# Mutation review of an antibody Fv against a bacterial WYL domain-containing protein

Target, a bacterial WYL domain-containing protein or one domain of it: MAVNVQMLVTDQLDLGQIRAAIRNRVKLRLVYSDQAGEASERIIWPIGVVYFEAVRLVVGWCELRQDFRHFRTDRIQQVTFLSEVYAAQTCDLLRAWREAEARKNACQVIRSVALEQEVLL

Starting Fv: VH: QVQLVESGGGVVKPGGSLRVSCVVSGFTELLYSDHWVRQAPGKGLEWVSSILFDGSLINYAESVKGRFTISRDNAKNSLYLQMNSLRAEDTAVYYCARSIAAMSSGIFLDPWGQGTLVTVSS VL: QAVVTQPPSVSGAPGQRVIISCTGSGSNIGEDDGVHWYQQLPGTAPKLLIYGNNERPSGVPDRFSGSKSGTSASLAITGLQAEDEADYYCQSTDSNGYLVFGGGTKLTVL

Predicted starting complex, target first:
Amino acid sequence: MAVNVQMLVTDQLDLGQIRAAIRNRVKLRLVYSDQAGEASERIIWPIGVVYFEAVRLVVGWCELRQDFRHFRTDRIQQVTFLSEVYAAQTCDLLRAWREAEARKNACQVIRSVALEQEVLL
Amino acid sequence: QVQLVESGGGVVKPGGSLRVSCVVSGFTELLYSDHWVRQAPGKGLEWVSSILFDGSLINYAESVKGRFTISRDNAKNSLYLQMNSLRAEDTAVYYCARSIAAMSSGIFLDPWGQGTLVTVSS
Amino acid sequence: QAVVTQPPSVSGAPGQRVIISCTGSGSNIGEDDGVHWYQQLPGTAPKLLIYGNNERPSGVPDRFSGSKSGTSASLAITGLQAEDEADYYCQSTDSNGYLVFGGGTKLTVL
């Protein structure tokens, strides 16, 4: 029997539960604050956690935007671990994410989130 | 190169039903969504429905909810739009189109099919 | 209710520059939303012209350019040519993930 788990996020997100969701391909519902402070809700397919200086990012494919997004953990107001799983395999999603990042990097020099992800995997 | 070809258009009476189809050929990405967009004669483009590559995440325009059903058959590389309870205002060219869902630019449609005409007339 | 507004027509002489505007109503052209542009030649299917506000797909001449500021987007066409005579549509995605097209702009080349 699948049960949704909701966790209020304050100062620290339980990254162990996020990593378990990645391993089990569990969908997450996030309440997330954008740069302007506006909160919105989205469902993501989490595929990785990356560390970048003082900021931790959850990498996931966002159903609303139909694109890979990097979610700052300090801007996640609420995480719900859904009973639904996503069908695409994590390795295929990671490959697609690397391809998407490569398209962005071909035009501009940016700090590489992909390098951090490779180290963790 | 990905190509989309619609078929199944025709003339149908109000209250009737019709199914249009879209066959996809060529190389495809893992992450994509497929869409139906219609254009009434002499009018602009109107989004109708969308479906994600794995058959999940289905959306409908309010004007067609409850009457139209989008579906896909991945074994046949086909997208369908079942249109029931048709009305005169559903008369349009129906296009299928694809969006690659990992381009970091939002949902945009490329490529498009050539369209198939559906006429709802007494 | 998501509404995106375009002028119904614009015109220009060959060699000139024209701008087609695309203005959101409500919250359908936000800070992070991409605006995309399609060209529809008479009797044909729409064709992607600009995506993500200002990106040109392969095969689109650089005389076509896009920009976005606030809730408004613009398509600029420089060096106007007779073959540019077409209908132009902008498109965004609203906060529910629904695609929203502008009403279209007919470009006439004088």

The site spans target strand residues W45, W61 and Q66 to H70, a loop from E63 to R65, and a helical stretch from D92 to R103. Binder residues are marked HC (heavy chain) or LC (light chain), and unmarked residues belong to the target. Numbering runs sequentially along each chain.

Every structure and outcome here reflects a model's prediction of the interface, not an experiment. Each step mutates the baseline, the best design so far, and is compared with it.

## Step 1: HC L31Y/I107V

HC L31, in CDR-H1, packs against W61, F68 and L93, while HC I107, in CDR-H3, rests on Q66. The pair is computed to be unfavorable, and the variant has no reliable pose. Tyrosine may be too large or polar for that hydrophobic patch, though the shorter valine could also contribute.

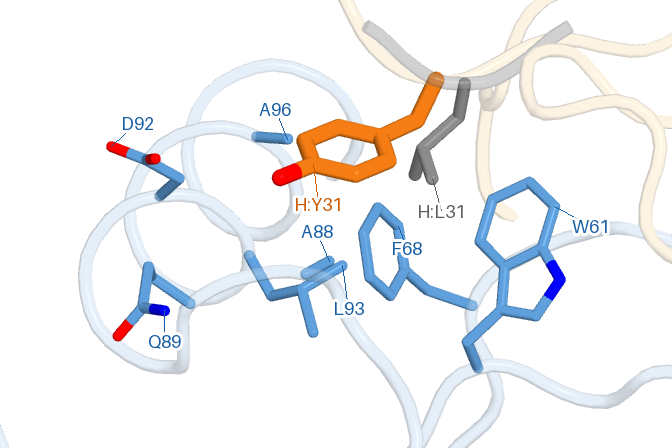
HC L31Y near W61, F68 and L93, with the old side chain gray, the new one orange and target residues blue. Throughout, dashed lines are the polar contacts of just the one model drawn; the text counts only contacts that most of the models share.

## Step 2: HC L31R and LC G97M

The same leucine becomes arginine, and LC G97, which grazes L64 from CDR-L3, becomes methionine. Predicted affinity decreases sharply. The model cannot place this variant with confidence, but burying a charge among W61, F68 and L93 is a plausible cause.

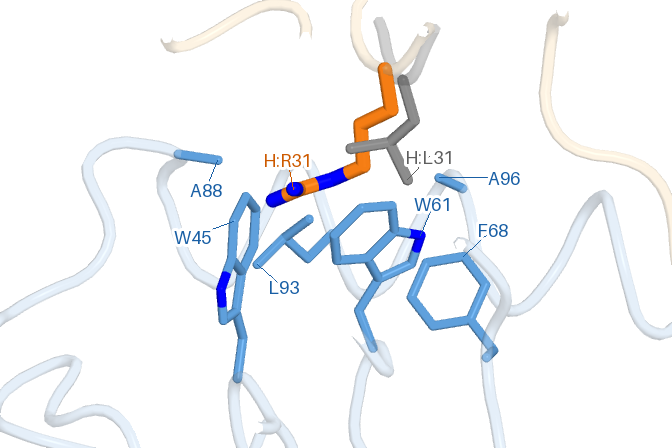
HC L31R overlaid on the baseline pose, near W61, F68 and L93.

## Step 3: HC A101P/A102L

In CDR-H3, HC A101 packs on W61 and Q66 and hydrogen-bonds to W61 through its backbone. HC A102 packs on F68 and makes a backbone hydrogen bond to R103. The variant underperforms in silico, and its pose is uncertain. Proline removes a backbone NH and leucine adds bulk, either of which could disturb a closely fitted loop.

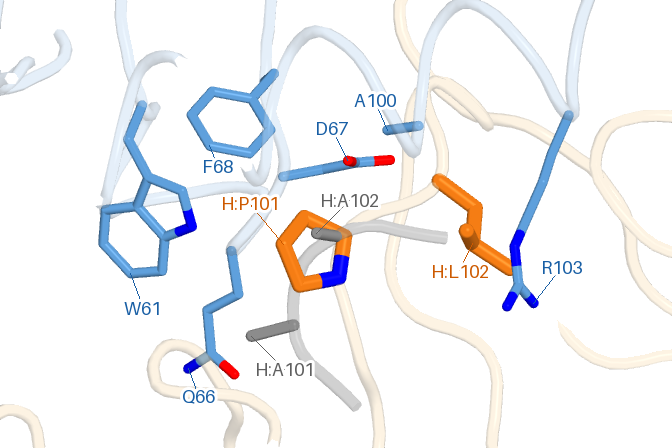
HC A101P/A102L with W61, Q66, F68 and R103.

## Step 4: HC L52Y/A101G

HC L52, in CDR-H2, lies against W45 and W61, and HC A101 contacts W61 and Q66. Predicted affinity is essentially unchanged, so the baseline stands. The tyrosine keeps both tryptophans, reaches E63 and Q66, and hydrogen-bonds to W61 and the E63 backbone. The glycine makes only glancing contact, so a gain and a loss may cancel.

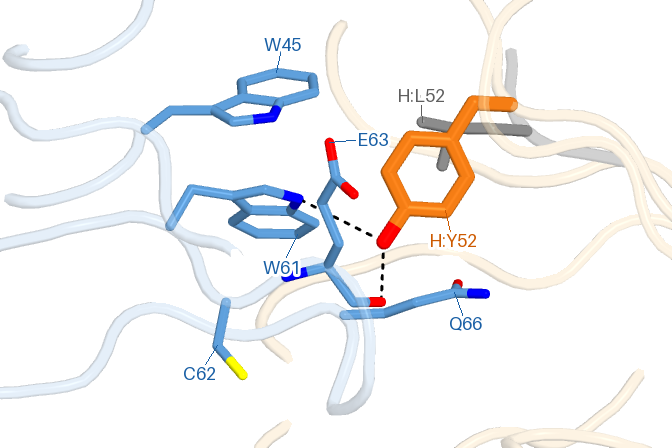
HC L52Y among W45, W61, E63 and Q66.

## Step 5: HC L30S/S104I

HC L30 packs on D92. HC S104 hydrogen-bonds to D67 through both backbone and side chain, and touches K104. These mutations are expected to hurt badly, and no dependable pose emerges. Serine offers less packing surface at HC 30, while isoleucine would put a nonpolar group beside the D67 carboxylate. Either could be responsible.

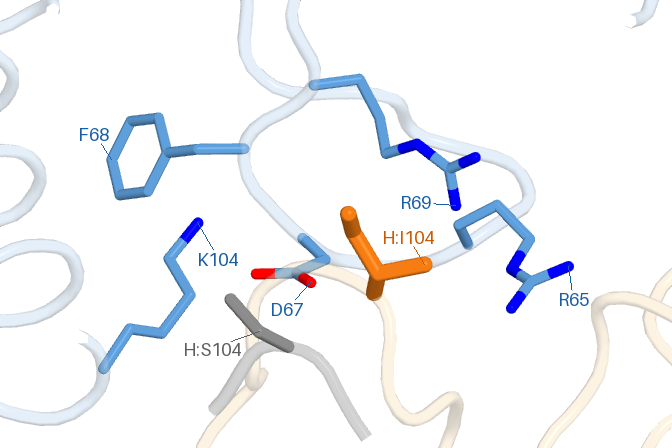
HC S104I overlaid on the baseline pose, near D67, R69 and K104.

## Step 6: HC S33R and LC D32S

HC S33 hydrogen-bonds to Q66, and LC D32, in CDR-L1, lies just within reach of R65 and R69. The combination is computed to be strongly unfavorable. With the pose unresolved, the explanation is tentative: arginine may not fit the serine's space, and both mutations make the binder more positive near target arginines.

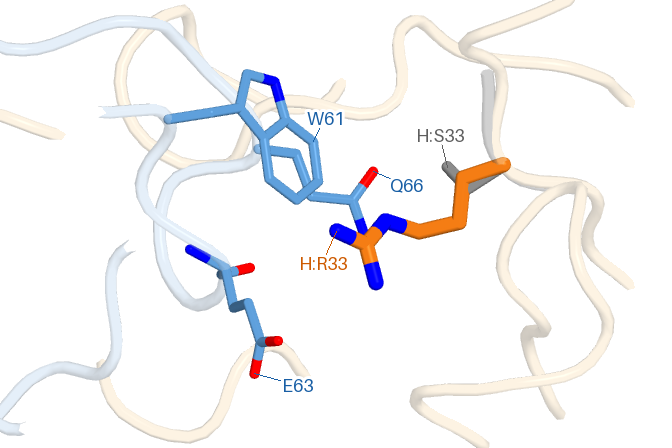
HC S33R overlaid on the baseline pose, near W61, E63 and Q66.

## Step 7: HC A101P and LC D33T

HC A101, which contacts W61 and Q66, again becomes proline. LC D33, which forms a salt bridge with R65, becomes threonine. Predicted affinity increases, and this variant becomes the baseline.

The pose shifts. HC P101 packs on D67 and F68 and takes over the backbone hydrogen bond to R103 from HC A102, which also leaves F68. HC E29 gains a salt bridge with R103, HC L31 reaches A96, and HC L57 reaches W61, while LC T33 only brushes R65. Proline may stiffen CDR-H3 in a useful shape, although its effect is not isolated. In hindsight, HC A102L looks the likelier problem in step 3.

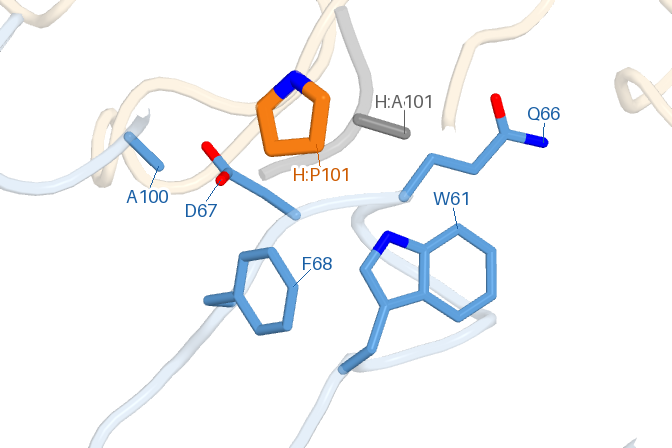
HC A101P near W61, D67 and F68, with the preceding binder superposed on the variant's pose.

## Step 8: HC S104T and LC S95G

HC S104 still hydrogen-bonds to D67 through backbone and side chain, and LC S95 skims L64. The variant performs about like the baseline in silico and is not kept. Threonine retains only the backbone bond, and glycine still skims L64. The side-chain bond to D67 therefore seems dispensable.

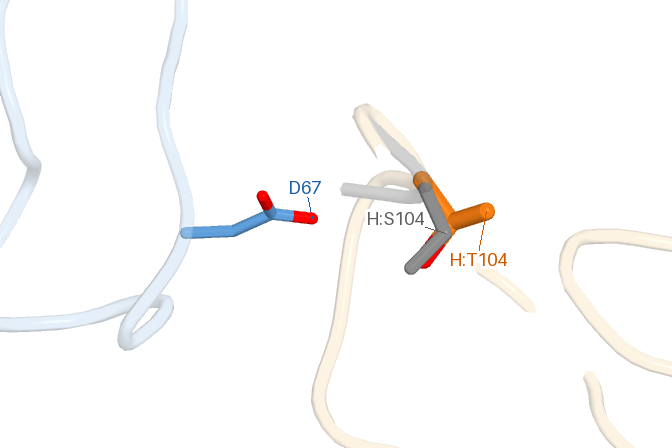
HC S104T beside D67.

## Step 9: HC L57Y/I107D

HC L57, in CDR-H2, packs on W61 and E63, and HC I107 on Q66. Predicted affinity decreases steeply, and the binder's placement becomes uncertain. Aspartate would replace a packing surface with a charge that is costly to bury, and tyrosine may crowd the CDR-H2 contact. The two effects cannot be separated.

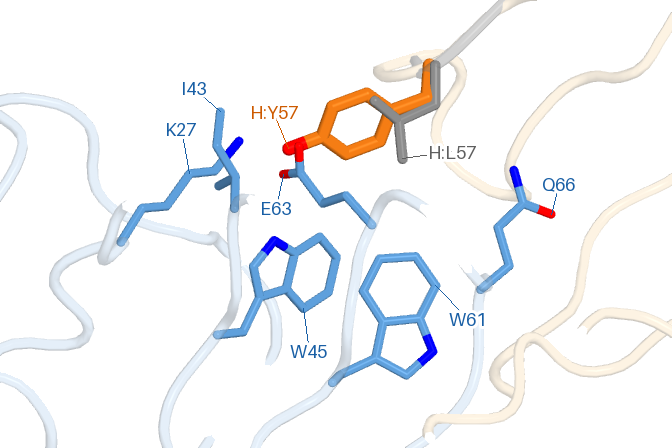
HC L57Y overlaid on the baseline pose, near W45, W61 and E63.

## Step 10: LC D94M/G97Y

These CDR-L3 residues sit at the rim, LC D94 in faint contact with R65 and LC G97 with L64. The mutations are expected to hurt. The tyrosine does pack on E63 and L64, while the methionine finds no stable partner. The contacts do not explain the decline, though losing an acid near R65 may matter.

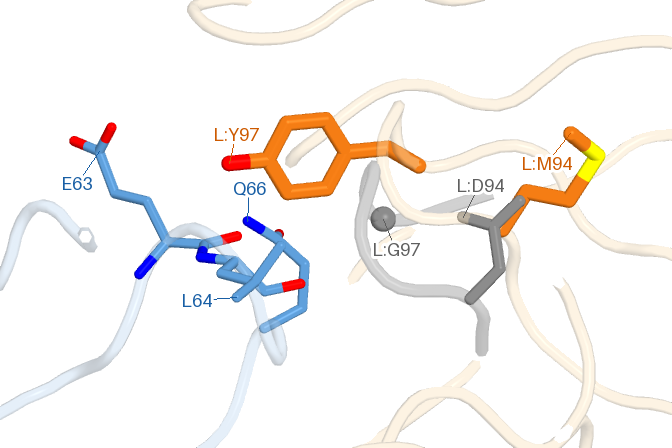
LC D94M/G97Y near E63, L64 and Q66.

## Step 11: HC S33W and LC T93I

HC S33 hydrogen-bonds to Q66, and the backbone of LC T93 to R65. This pair underperforms in silico by a wide margin, with no trustworthy pose. Together with step 6, it suggests that HC 33 has little room for a large side chain, although a second mutation is present both times.

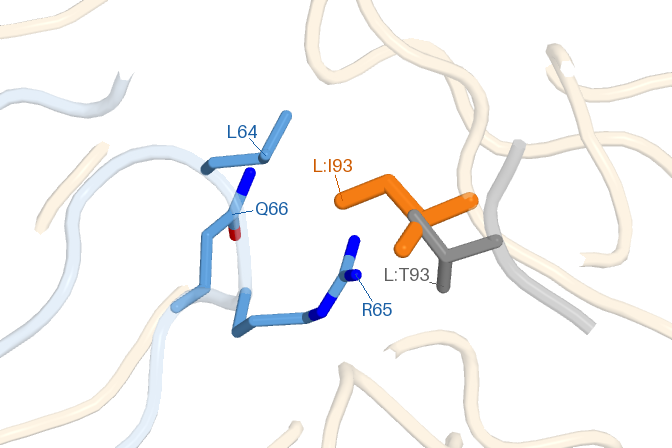
LC T93I near L64, R65 and Q66.

## Step 12: HC L31F/P101L

HC L31 packs on W61, F68, L93 and A96. HC P101 packs on D67 and F68, with its backbone bonded to R103. The variant is computed to be unfavorable.

The pose moves again. HC F31 contacts D92, L93 and A96 but neither target aromatic. HC L101 sits on W61 and Q66, and HC A102 returns to F68 and R103, much as at the start. HC E29 loses its salt bridge and HC L52 leaves W61. This reversal fits the idea that proline sets the loop's position, though phenylalanine may also displace the binder.

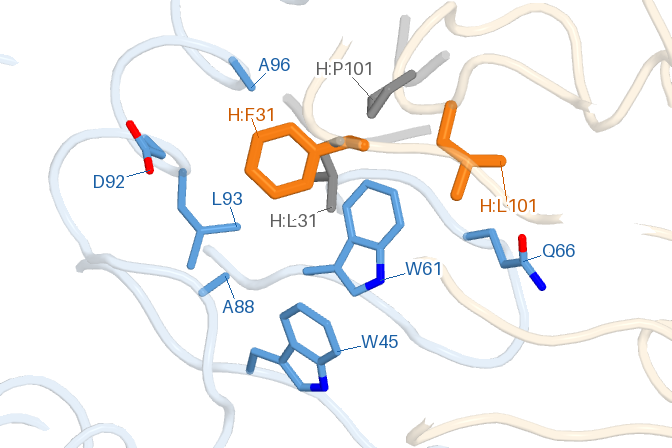
HC L31F/P101L with W61, Q66, D92, L93 and A96.

## Step 13: HC L31I/M103I

HC L31 occupies the same hydrophobic patch. HC M103 packs on F68, H70, A100, E101 and K104, with backbone hydrogen bonds to D67 and K104. The double isoleucine variant outperforms the baseline in silico and replaces it.

HC I31 trades F68 for D92. HC I103 keeps the backbone bonds and reaches W97, giving up packing on F68 and K104. Elsewhere, HC F53 gains A88, HC P101 gains W61, and HC S104 pairs backbone to backbone with F68. The HC S33 bond to Q66 lapses, as does HC L57 packing on W61. Compact, branched side chains may sit better against the helix, but the credit belongs to the pair.

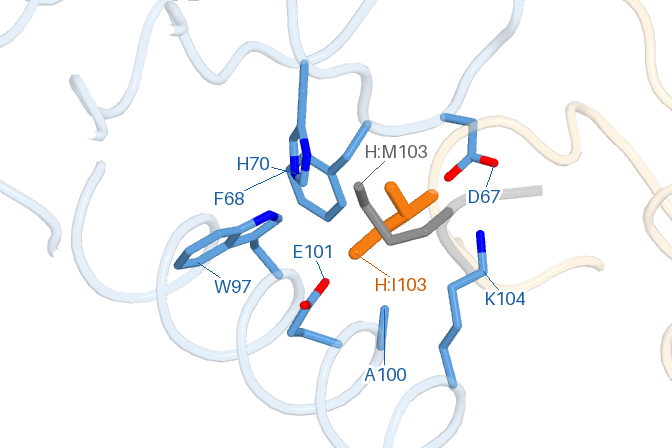
HC M103I among H70, W97, A100, E101 and K104.

## Step 14: HC L57I/S104N

HC L57 now packs only on E63, and HC S104 makes backbone hydrogen bonds to D67 and F68. The mutations are computed to be favorable, and both join the baseline.

HC I57 restores contact with W61. HC N104 keeps the F68 backbone pairing and exchanges D67 for a side-chain hydrogen bond to R69, which suits its amide. HC A102 also pairs with the F68 backbone, HC S33 regains Q66, and LC D32 gains a backbone bond to R69. HC A102 and HC I103 lose their earlier backbone bonds. Better alignment of CDR-H3 along the target strand may underlie the gain.

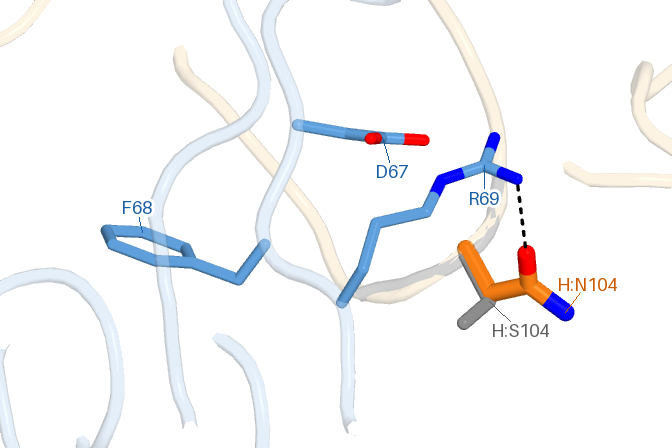
HC S104N with D67, F68 and R69.

## Step 15: HC E29S and LC G34S

Neither HC E29 nor LC G34 has a persistent target contact in this baseline. The mutations are expected to make little difference and are not kept. HC S29 just reaches A96 and LC S34 remains unengaged, consistent with both positions being peripheral.

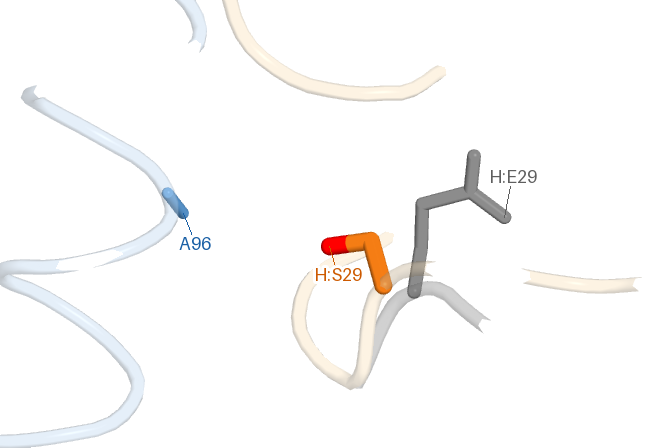
HC E29S near A96.

## Step 16: HC I31N/I100V

HC I31 packs on D92, L93 and A96, and HC I100, in CDR-H3, on R103. Predicted affinity decreases greatly. Valine keeps the R103 contact, but asparagine leaves the helix and touches only W61. The bonds from HC S33 to Q66, HC A102 to F68 and LC D32 to R69 disappear, while CDR-H3 gains backbone bonds to D67. A polar amide in the hydrophobic patch is the likelier cause.

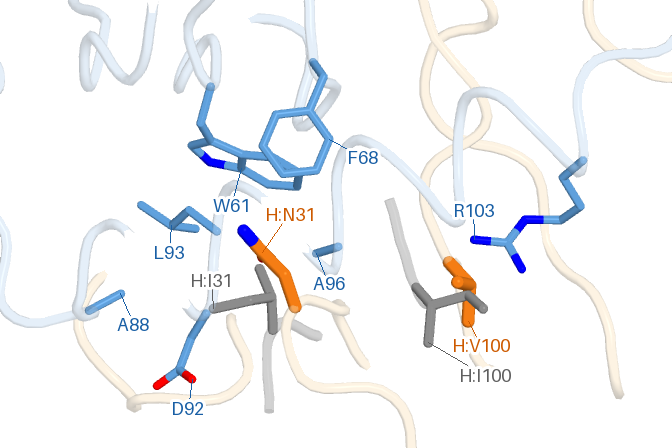
HC I31N/I100V with W61, D92, L93, A96 and R103.

## The final design

The best design comes from step 14 and carries HC L31I/L57I/A101P/M103I/S104N and LC D33T. It far outperforms the starting Fv in silico, and its interface is predicted with confidence.

Final Fv: VH: QVQLVESGGGVVKPGGSLRVSCVVSGFTELIYSDHWVRQAPGKGLEWVSSILFDGSIINYAESVKGRFTISRDNAKNSLYLQMNSLRAEDTAVYYCARSIPAINSGIFLDPWGQGTLVTVSS VL: QAVVTQPPSVSGAPGQRVIISCTGSGSNIGEDTGVHWYQQLPGTAPKLLIYGNNERPSGVPDRFSGSKSGTSASLAITGLQAEDEADYYCQSTDSNGYLVFGGGTKLTVL

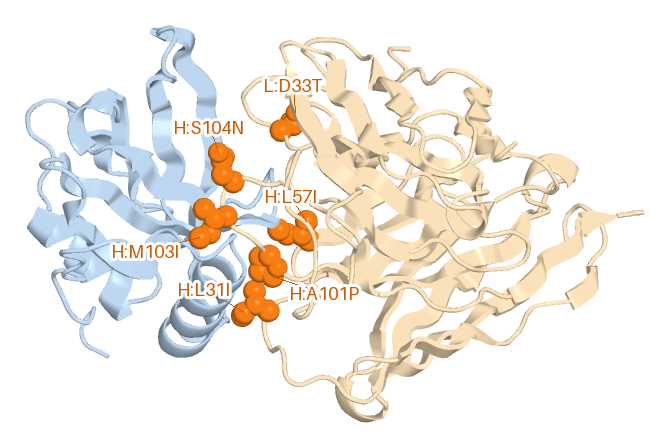
The final complex, with the target pale blue, the binder pale orange and the mutated side chains as orange spheres.

## What this target wants from a binder

The predictions favor medium-sized aliphatic side chains against the target helix: isoleucine at HC 31 for D92, L93 and A96, and at HC 103 for W97, A100 and nearby H70. CDR-H2 supplies hydrophobic cover for W45 and W61 through HC L52, HC F53 and HC I57, with tyrosine apparently tolerated at HC 52.

Along the strand from Q66 to R69, they favor proline at HC 101, alanine at HC 102 and a small polar residue at HC 104, with the latter two pairing with the F68 backbone. HC S33 and HC I107 meet Q66. An acid at LC 32 complements the basic edge, forming salt bridges with R42, R65 and R69 in the final model.

The features to avoid are aromatic, polar or charged residues at HC 31, bulk at HC 33 or HC 102, a nonpolar side chain at HC 104, and a charge at HC 107. Because every mutation is tested with a partner, these preferences are inferences, best supported at HC 31, where the most alternatives are tried.